The starting design is a 71-residue minibinder that lays two helices against a bacterial NADPH-dependent FMN reductase.

Target: MKITIITGSAHKNGTTAYLTEQFIKGAEEAGHKIFRFDAAFKDVHPCIACEKCHGDAKVCVFKDDMTELNPHLLESDAIVLISPIYYYDINAQLKTVIDRFYANDALLHGGKKAVLMLTMADDTIESAEGALASFKGMTNFLEWDVAGTVVGVNCWTLDMLKKTDYPEKAYQLGKSL

Starting design: VSDAERKRRRRQRNALRELRRFVRLAREVRRGGARSRDDREALAYYLRMVAVVARLAAKSGVPPEVIEAAL

Co-folded model of the target and the binder:
């Protein structure tokens, strides 16, 4: 299947990136095709609620890196969202991209699997509850089938993450899609 | 008609409407001559989206002859 991965982290070699790479390894071993979009390194403007995309203008007013993402977002069979927890939620860079789904929301309903992977320093899974609730609301609205989640708690450093079973869970989740 | 069937039919109608919209957008840029770099980039994007939305329409169950007529 075709899989689009959207990451929020600004750290190319951090804990979030490592989980992403383990997921990709499993998914490619299963024969899936991956498109990866690292939002923190892209030019994506926040949605300004102008409604031009749903009016006669017919497209989003911003000509930015959403033009790279949108074809993949629409044609993929699975959407994978990966973020550090910043301030009890997914980070701003990932949320900025998600808000821009609105321009094509009529085409995004149904027919997709969804995955969420989160990393956080806090050792208490309750600190991810906001992100998990938002993901549940969005996937219910879009009629996407949740295929799994990975919530990496108490992962301050890459070395700490590598000592957990979260990388193996990410790999198996990618392979099992 | 079940809720699942109503949702599927809505997705079919939406895909066909959006396909026609991207076809119209591409034609309008082409009719204007597509002379600037921005116009050429917009045309390439709209044509890419036509292809993607046509495949999505087919996956949603829109008959091939209806898709062909929209192109």
């Amino acid at each position: 299947m075709k899989i689009t991965i959207i990451t929020g982290s600004a750290h190319k070699n951090g804990t979030t990136a490592y989980l992403t790479e383990q997921f990709i390894k499993g998914a490619e071993e299963a024969g899936h095709k991956i498109f990866r979009f690292d939002a923190a390194f892209k030019d994506v403007h926040p949605c300004i609620a102008c409604e031009k995309c749903h009016g006669d203008a017919k497209v989003c007013v911003f000509k930015d890196d959403m033009t790279e993402l949108n074809p993949h977002l629409l044609e993929s069979d699975a959407i994978v969202l990966i973020s550090p927890i910043y301030y009890y939620d997914i980070n701003a860079q990932l949320k900025t991209v998600i808000d821009r789904f609105y321009a094509n929301d009529a085409l995004l309903h149904g027919g997709k699997k969804a995955v969420l992977m989160l990393t956080m320093a806090d050792d208490t899974i309750e600190s991810a509850e906001g992100a998990l609730a938002s993901f549940k609301g969005m996937t219910n609205f879009l009629e996407w089938d949740v295929a799994g989640t990975v919530v990496g708690v108490n992962c301050w450093t890459l070395d700490m993450l590598k000592k957990t079973d979260y990388p193996e869970k990410a790999y198996q989740l990618g392979k099992s899609l | 008609v079940s809720d699942a069937e109503r949702k599927r039919r809505r997705r079919q109608r939406n895909a066909l409407r959006e396909l026609r919209r991207f076809v119209r957008l591409a034609r309008e840029v082409r009719r204007g001559g597509a002379r600037s770099r921005d116009d050429r980039e917009a045309l390439a994007y709209y044509l890419r989206m036509v292809a993607v939305v046509a495949r999505l329409a087919a996956k949603s169950g829109v008959p091939p002859e209806v898709i062909e007529a929209a192109l």

The binder's first helix touches target Lys58, Ala106, Leu107 and Glu143. Its second covers target Pro71, Leu74 and Leu107 and forms salt bridges with target Glu75 and Asp77. All structures and outcomes here are computed predictions, unverified by experiment.

Does a trial with glycine in place of Phe22, methionine in place of Leu25 and aspartate in place of Lys59 strengthen predicted binding? On the target, the old residues respectively graze Asn104, touch Lys58 and pair with Asp77.

Prediction: No, binding gets much weaker, and the starting design remains the running best. The variant has no reliable placement. Aspartate may repel target Asp77, and glycine may loosen the first helix.

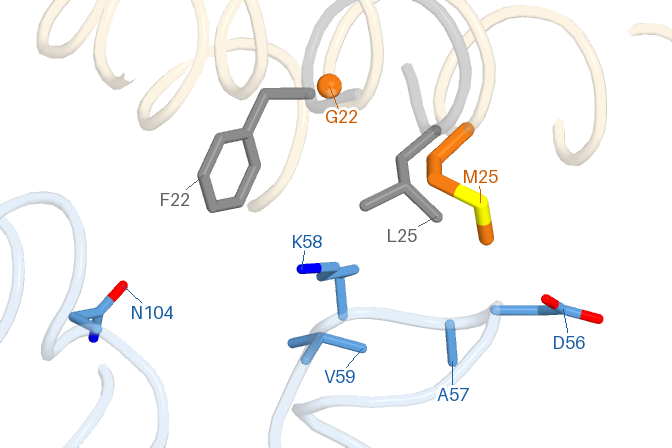
Methionine 25 and glycine 22 near target Lys58, Val59 and Asn104, with old side chains gray, new ones orange and target residues blue. The close-ups each come from a single predicted structure, whose polar contacts are dashed; some don't hold up in repeat predictions, and the text doesn't count them.

Is predicted affinity gained or lost with valine in place of Arg24, glutamate in place of Tyr46 and leucine in place of Val53? Arg24 has no lasting contact, Tyr46 meets target Val59, and Val53 meets target Leu107.

Prediction: Much affinity is lost, so the starting design stays. No dependable pose emerges, but putting a charge beside nonpolar target Val59 may contribute.

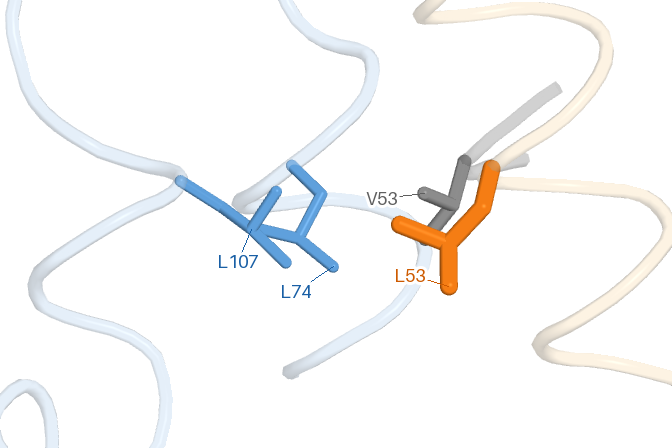
Leucine in place of Val53, near target Leu74 and Leu107.

What is the modelled binding outcome of tyrosine in place of Phe22 and arginine in place of Ser60? Phe22 only brushes target Asn104, and Ser60, on the second helix, has no regular partner.

Prediction: An improvement, and this becomes the running best. Tyr22 hydrogen-bonds to target Asn104, and Arg60 to the backbone of target Leu107 and His109. Both seem to reach polar groups their predecessors could not, so either may help.

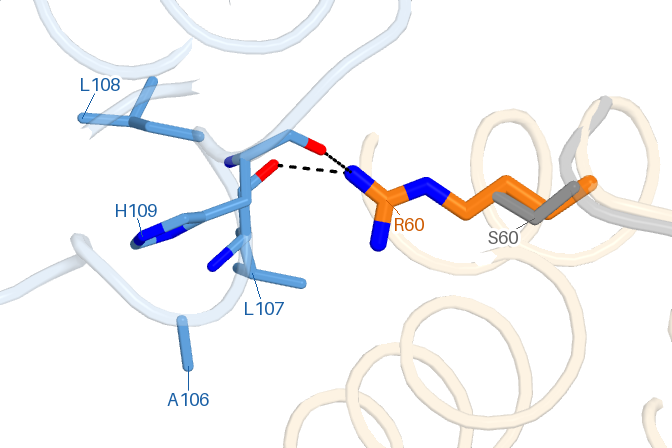
Arginine in place of Ser60, near target Ala106 through His109.

With lysine in place of Arg10 and glutamate in place of Tyr45, does predicted binding go down? Arg10 grazes target Glu143, while Tyr45 lies against target Thr67 and Pro71 and hydrogen-bonds to target Asn70.

Prediction: Yes, it goes down, and both changes are dropped. Lys10 has no stable contact, and Glu45 keeps only target Thr67. Losing the tyrosine's ring and hydroxyl is a likely cause.

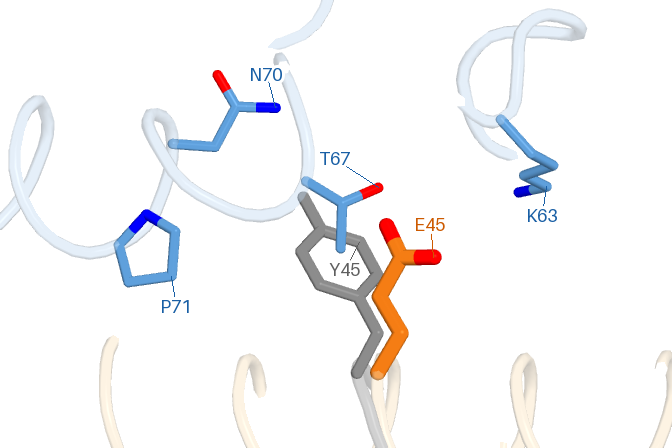
Glutamate in place of Tyr45, near target Thr67, Asn70 and Pro71.

Do arginine in place of Asn14 and valine in place of Glu18 strengthen the binder's predicted hold? These first-helix residues rest on target Ala106 and Leu107, respectively.

Prediction: No, binding stays roughly where it was, and the running best is unchanged. The new residues keep the same partners. Binder Tyr22 trades its hydrogen bond for contact with target Val59, suggesting that bond is dispensable.

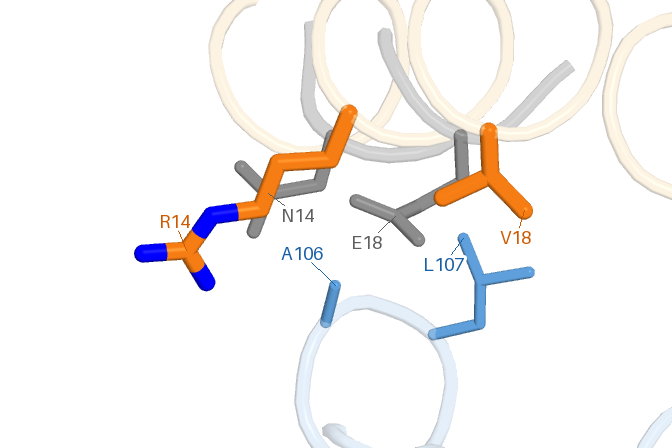
Arginine in place of Asn14 and valine in place of Glu18, near target Ala106 and Leu107.

Does expected affinity rise or fall with phenylalanine in place of Glu18 and tryptophan in place of Met49? Glu18 touches target Leu107, and Met49 sits among target Asn70, Pro71 and Leu74.

Prediction: It falls sharply, and neither change is kept. Phe18 adds target Ala106, but Trp49 loses target Pro71, and binder Arg21 releases the backbone of target Lys58. The bulky rings may disturb how the helices sit.

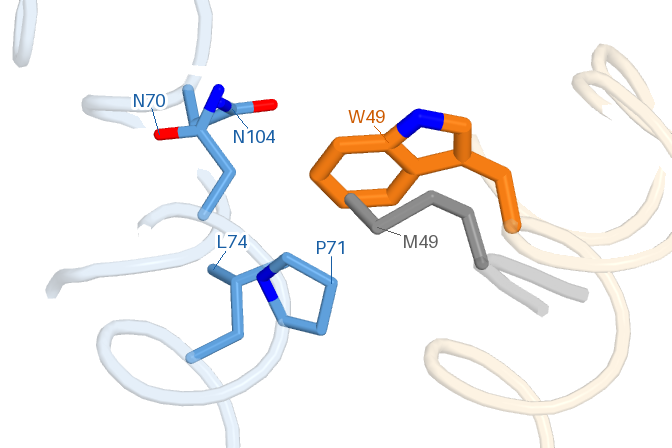
Tryptophan in place of Met49, near target Asn70, Pro71 and Leu74.

What happens to computed binding with valine in place of Glu18 and leucine in place of Ala42? Glu18 lies on target Leu107, while Ala42, on the second helix, makes no consistent contact.

Prediction: It improves, giving a new running best. Val18 offers target Leu107 a nonpolar partner, and Leu42 reaches target Lys63. The earlier trial containing Val18 was neutral, which points toward leucine's longer reach, though neither change is tested alone.

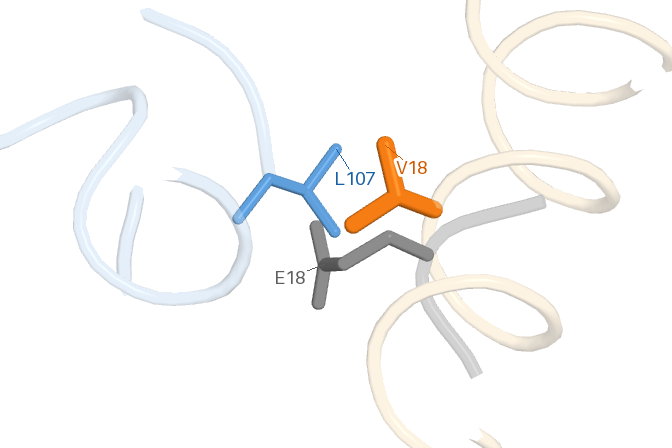
Valine in place of Glu18, near target Leu107.

Does predicted binding drop with tyrosine in place of Val52 and methionine in place of Leu56? Val52 contacts target Pro71 and Glu75, and Leu56 contacts target Leu107.

Prediction: Yes, it drops steeply, and the running best stands. The variant cannot be placed with confidence. Tyrosine may be too large for valine's spot against the target helix.

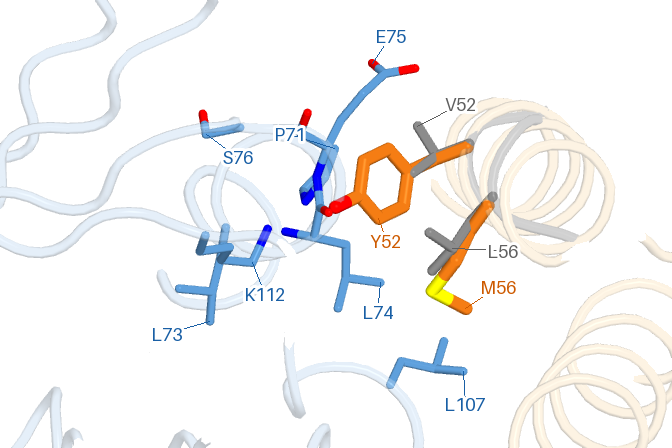
Tyrosine in place of Val52 and methionine in place of Leu56, overlaid on the earlier pose near target Pro71, Glu75 and Leu107.

Do arginine in place of Asn14, aspartate in place of Arg17 and leucine in place of Ala57 strengthen modelled binding? Asn14 rests on target Ala106, Arg17 just brushes it, and Ala57 has no persistent contact.

Prediction: Yes, binding strengthens, and all three are carried forward. Arg14 now hydrogen-bonds to the backbone of target Cys53 and Ala103 and lies against target His54 and Ala106. Asp17 forms a salt bridge with target Lys58, while Leu57 finds no partner. Arg14 lacked these bonds in its earlier trial, so reversing the neighbouring charge may help it settle.

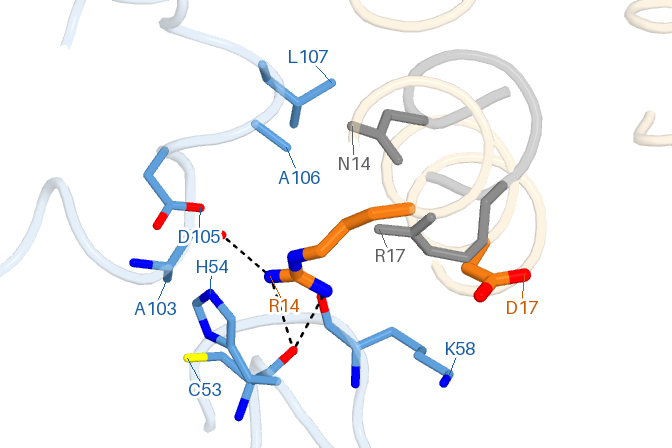
Arginine in place of Asn14 and aspartate in place of Arg17, near target Cys53, His54, Lys58 and Ala103.

Is computed affinity gained or lost with aspartate in place of Tyr45, asparagine in place of Arg48 and phenylalanine in place of Arg60? On the target, the tyrosine engages Thr67, Asn70 and Pro71, the first arginine Pro71 and Glu75, and the second the backbone of Ala106, Leu107 and His109.

Prediction: A great deal is lost, and the changes are discarded. Asp45 touches only target Thr67, Asn48 loses the salt bridge to target Glu75, and Phe60 touches target Leu107 without hydrogen bonding. These polar losses probably add up.

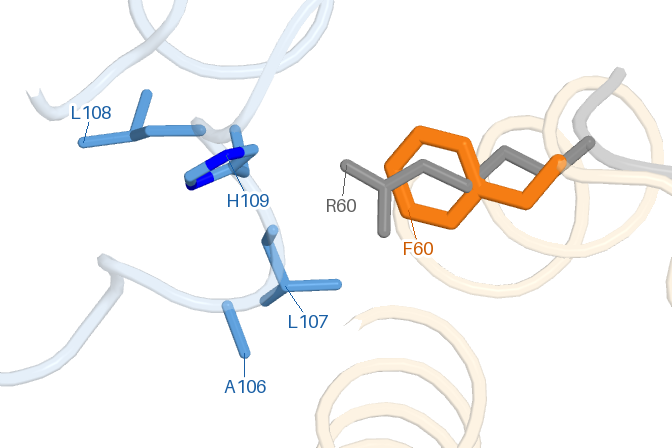
Phenylalanine in place of Arg60, near target Ala106 through His109.

What is the expected binding outcome of tryptophan in place of Arg14, methionine in place of Tyr22 and methionine in place of Val53? Arg14 bonds to the target backbone, Tyr22 touches target Val59, and Val53 touches target Leu107.

Prediction: A reduction, so the running best stays. The methionines keep those partners. Trp14 lies against target His54, Gly55 and Lys58 without backbone bonds, and binder Asp17 loses its salt bridge. The added packing apparently cannot compensate.

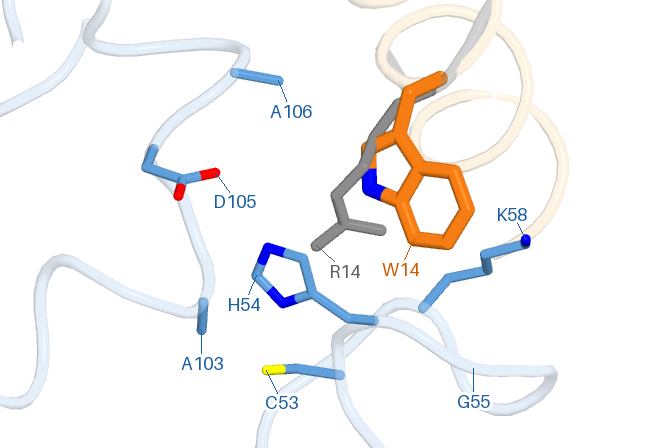
Tryptophan in place of Arg14, near target His54, Gly55 and Lys58.

With tryptophan in place of Val18 and phenylalanine in place of Val53, does modelled binding go down? Both valines sit against target Leu107, one from each helix.

Prediction: Yes, by a wide margin, and the valines stay. Trp18 hydrogen-bonds to the backbone of target Lys58 and Ala103, and Phe53 adds target Leu74. However, binder Arg14 loses target Cys53 and His54, suggesting that the rings displace more useful contacts.

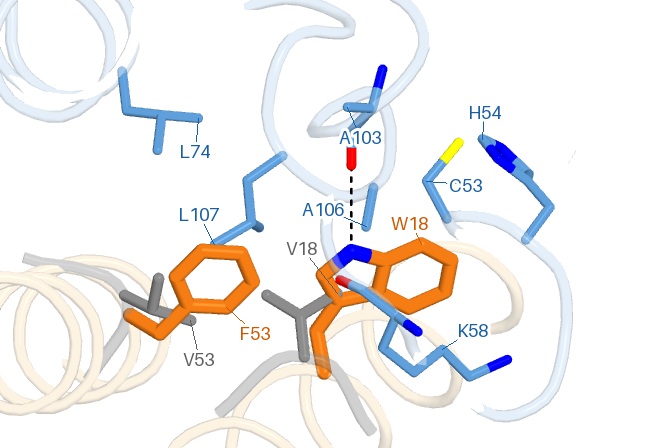
Tryptophan in place of Val18 and phenylalanine in place of Val53, near target His54, Lys58, Leu74 and Leu107.

Do tyrosine in place of Arg11 and isoleucine in place of Val52 tighten the predicted hold? Arg11 touches target Ala106 and hydrogen-bonds to target His109, while Val52 meets target Pro71, Leu74 and Glu75.

Prediction: No, binding gets weaker, and neither change is kept. The packing partners remain, but the hydrogen bond disappears, as does the salt bridge from binder Lys59 to target Asp77. Either loss could matter.

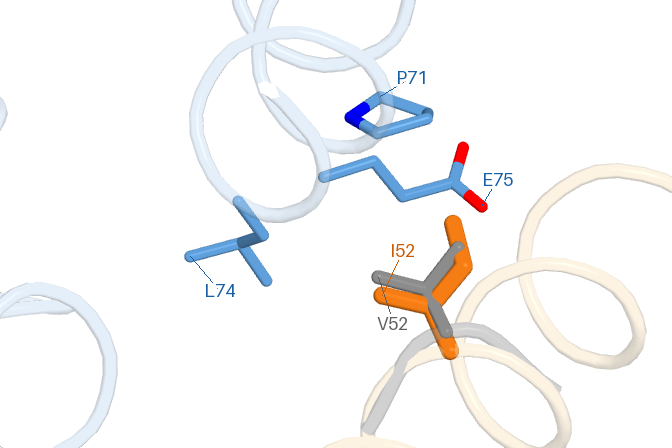
Isoleucine in place of Val52, near target Pro71, Leu74 and Glu75.

Does the binder gain or lose predicted affinity with tyrosine in place of Arg14, isoleucine in place of Leu25 and histidine in place of Tyr45? On the target, the old residues respectively bond to Cys53 and Ala103, graze Val59, and engage Thr67, Asn70 and Pro71.

Prediction: It loses heavily, leaving the running best in place. Tyr14 keeps the bond to target Cys53 but not Ala103, Ile25 changes little, and His45 retains only target Thr67. Weakening both helices' contacts together probably explains the drop.

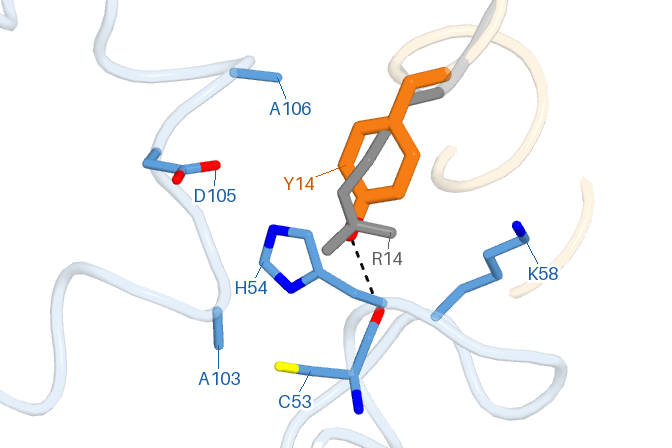
Tyrosine in place of Arg14, near target Cys53, His54 and Ala103.

What happens to modelled binding with proline in place of Tyr45 and aspartate in place of Val53? Tyr45 spans target Thr67, Asn70 and Pro71, and Val53 rests on target Leu107.

Prediction: A large reduction, and the changes are dropped. Pro45 keeps only target Thr67, Asp53 puts a charge against nonpolar target Leu107, and binder Arg48 and Lys59 lose their salt bridges. Proline may also distort the second helix.

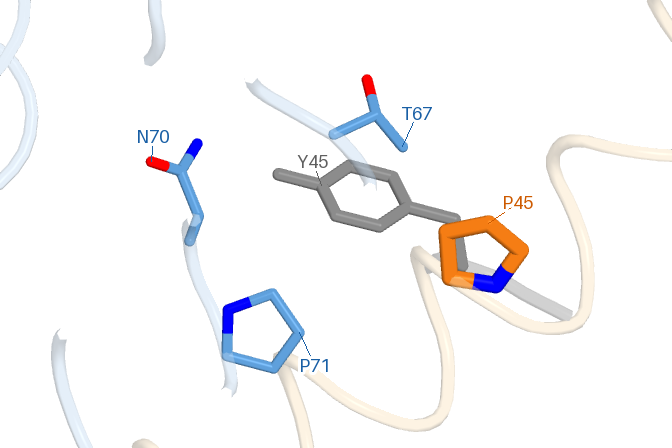
Proline in place of Tyr45, near target Thr67, Asn70 and Pro71.

The overall best design carries Arg14, Asp17, Val18, Tyr22, Leu42, Leu57 and Arg60. It is predicted to bind far better than the start, with a confidently modelled interface.

Final design: VSDAERKRRRRQRRALDVLRRYVRLAREVRRGGARSRDDRELLAYYLRMVAVVARLLAKRGVPPEVIEAAL

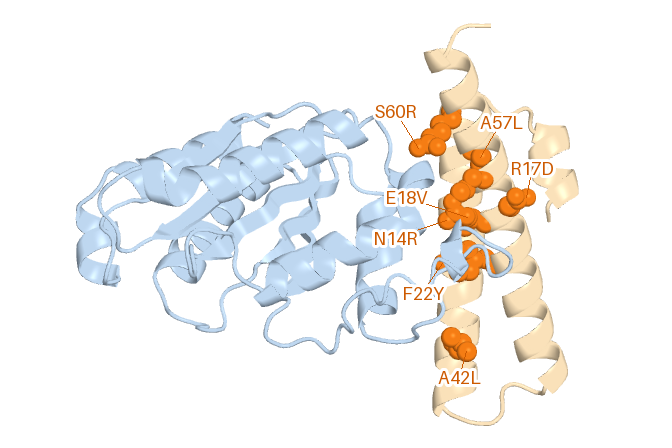
The final complex, with the target pale blue, the binder pale orange and side chains that differ from the start as orange spheres.

The predictions favor modestly sized nonpolar side chains over target Pro71, Leu74 and Leu107, supplied by binder Val18, Met49, Val52, Val53 and Leu56. Beside them, binder Tyr45 offers a ring to target Pro71 and a hydrogen bond to target Asn70, while binder Tyr22 and Leu42 extend the packing to target Val59 and Lys63.

Around this core, they favor arginines at binder positions 14 and 60 to reach the target backbone, and at 11 to reach target His109. They also favor matched charges: binder Asp17 with target Lys58, binder Arg48 and Arg55 with target Glu75, and binder Lys59 with target Asp77.

They disfavor replacing binder Tyr45, putting aromatic rings at 18, 49, 52 or 53, and placing acids at 46, 53 or 59. Because every trial combines changes, each preference remains an inference.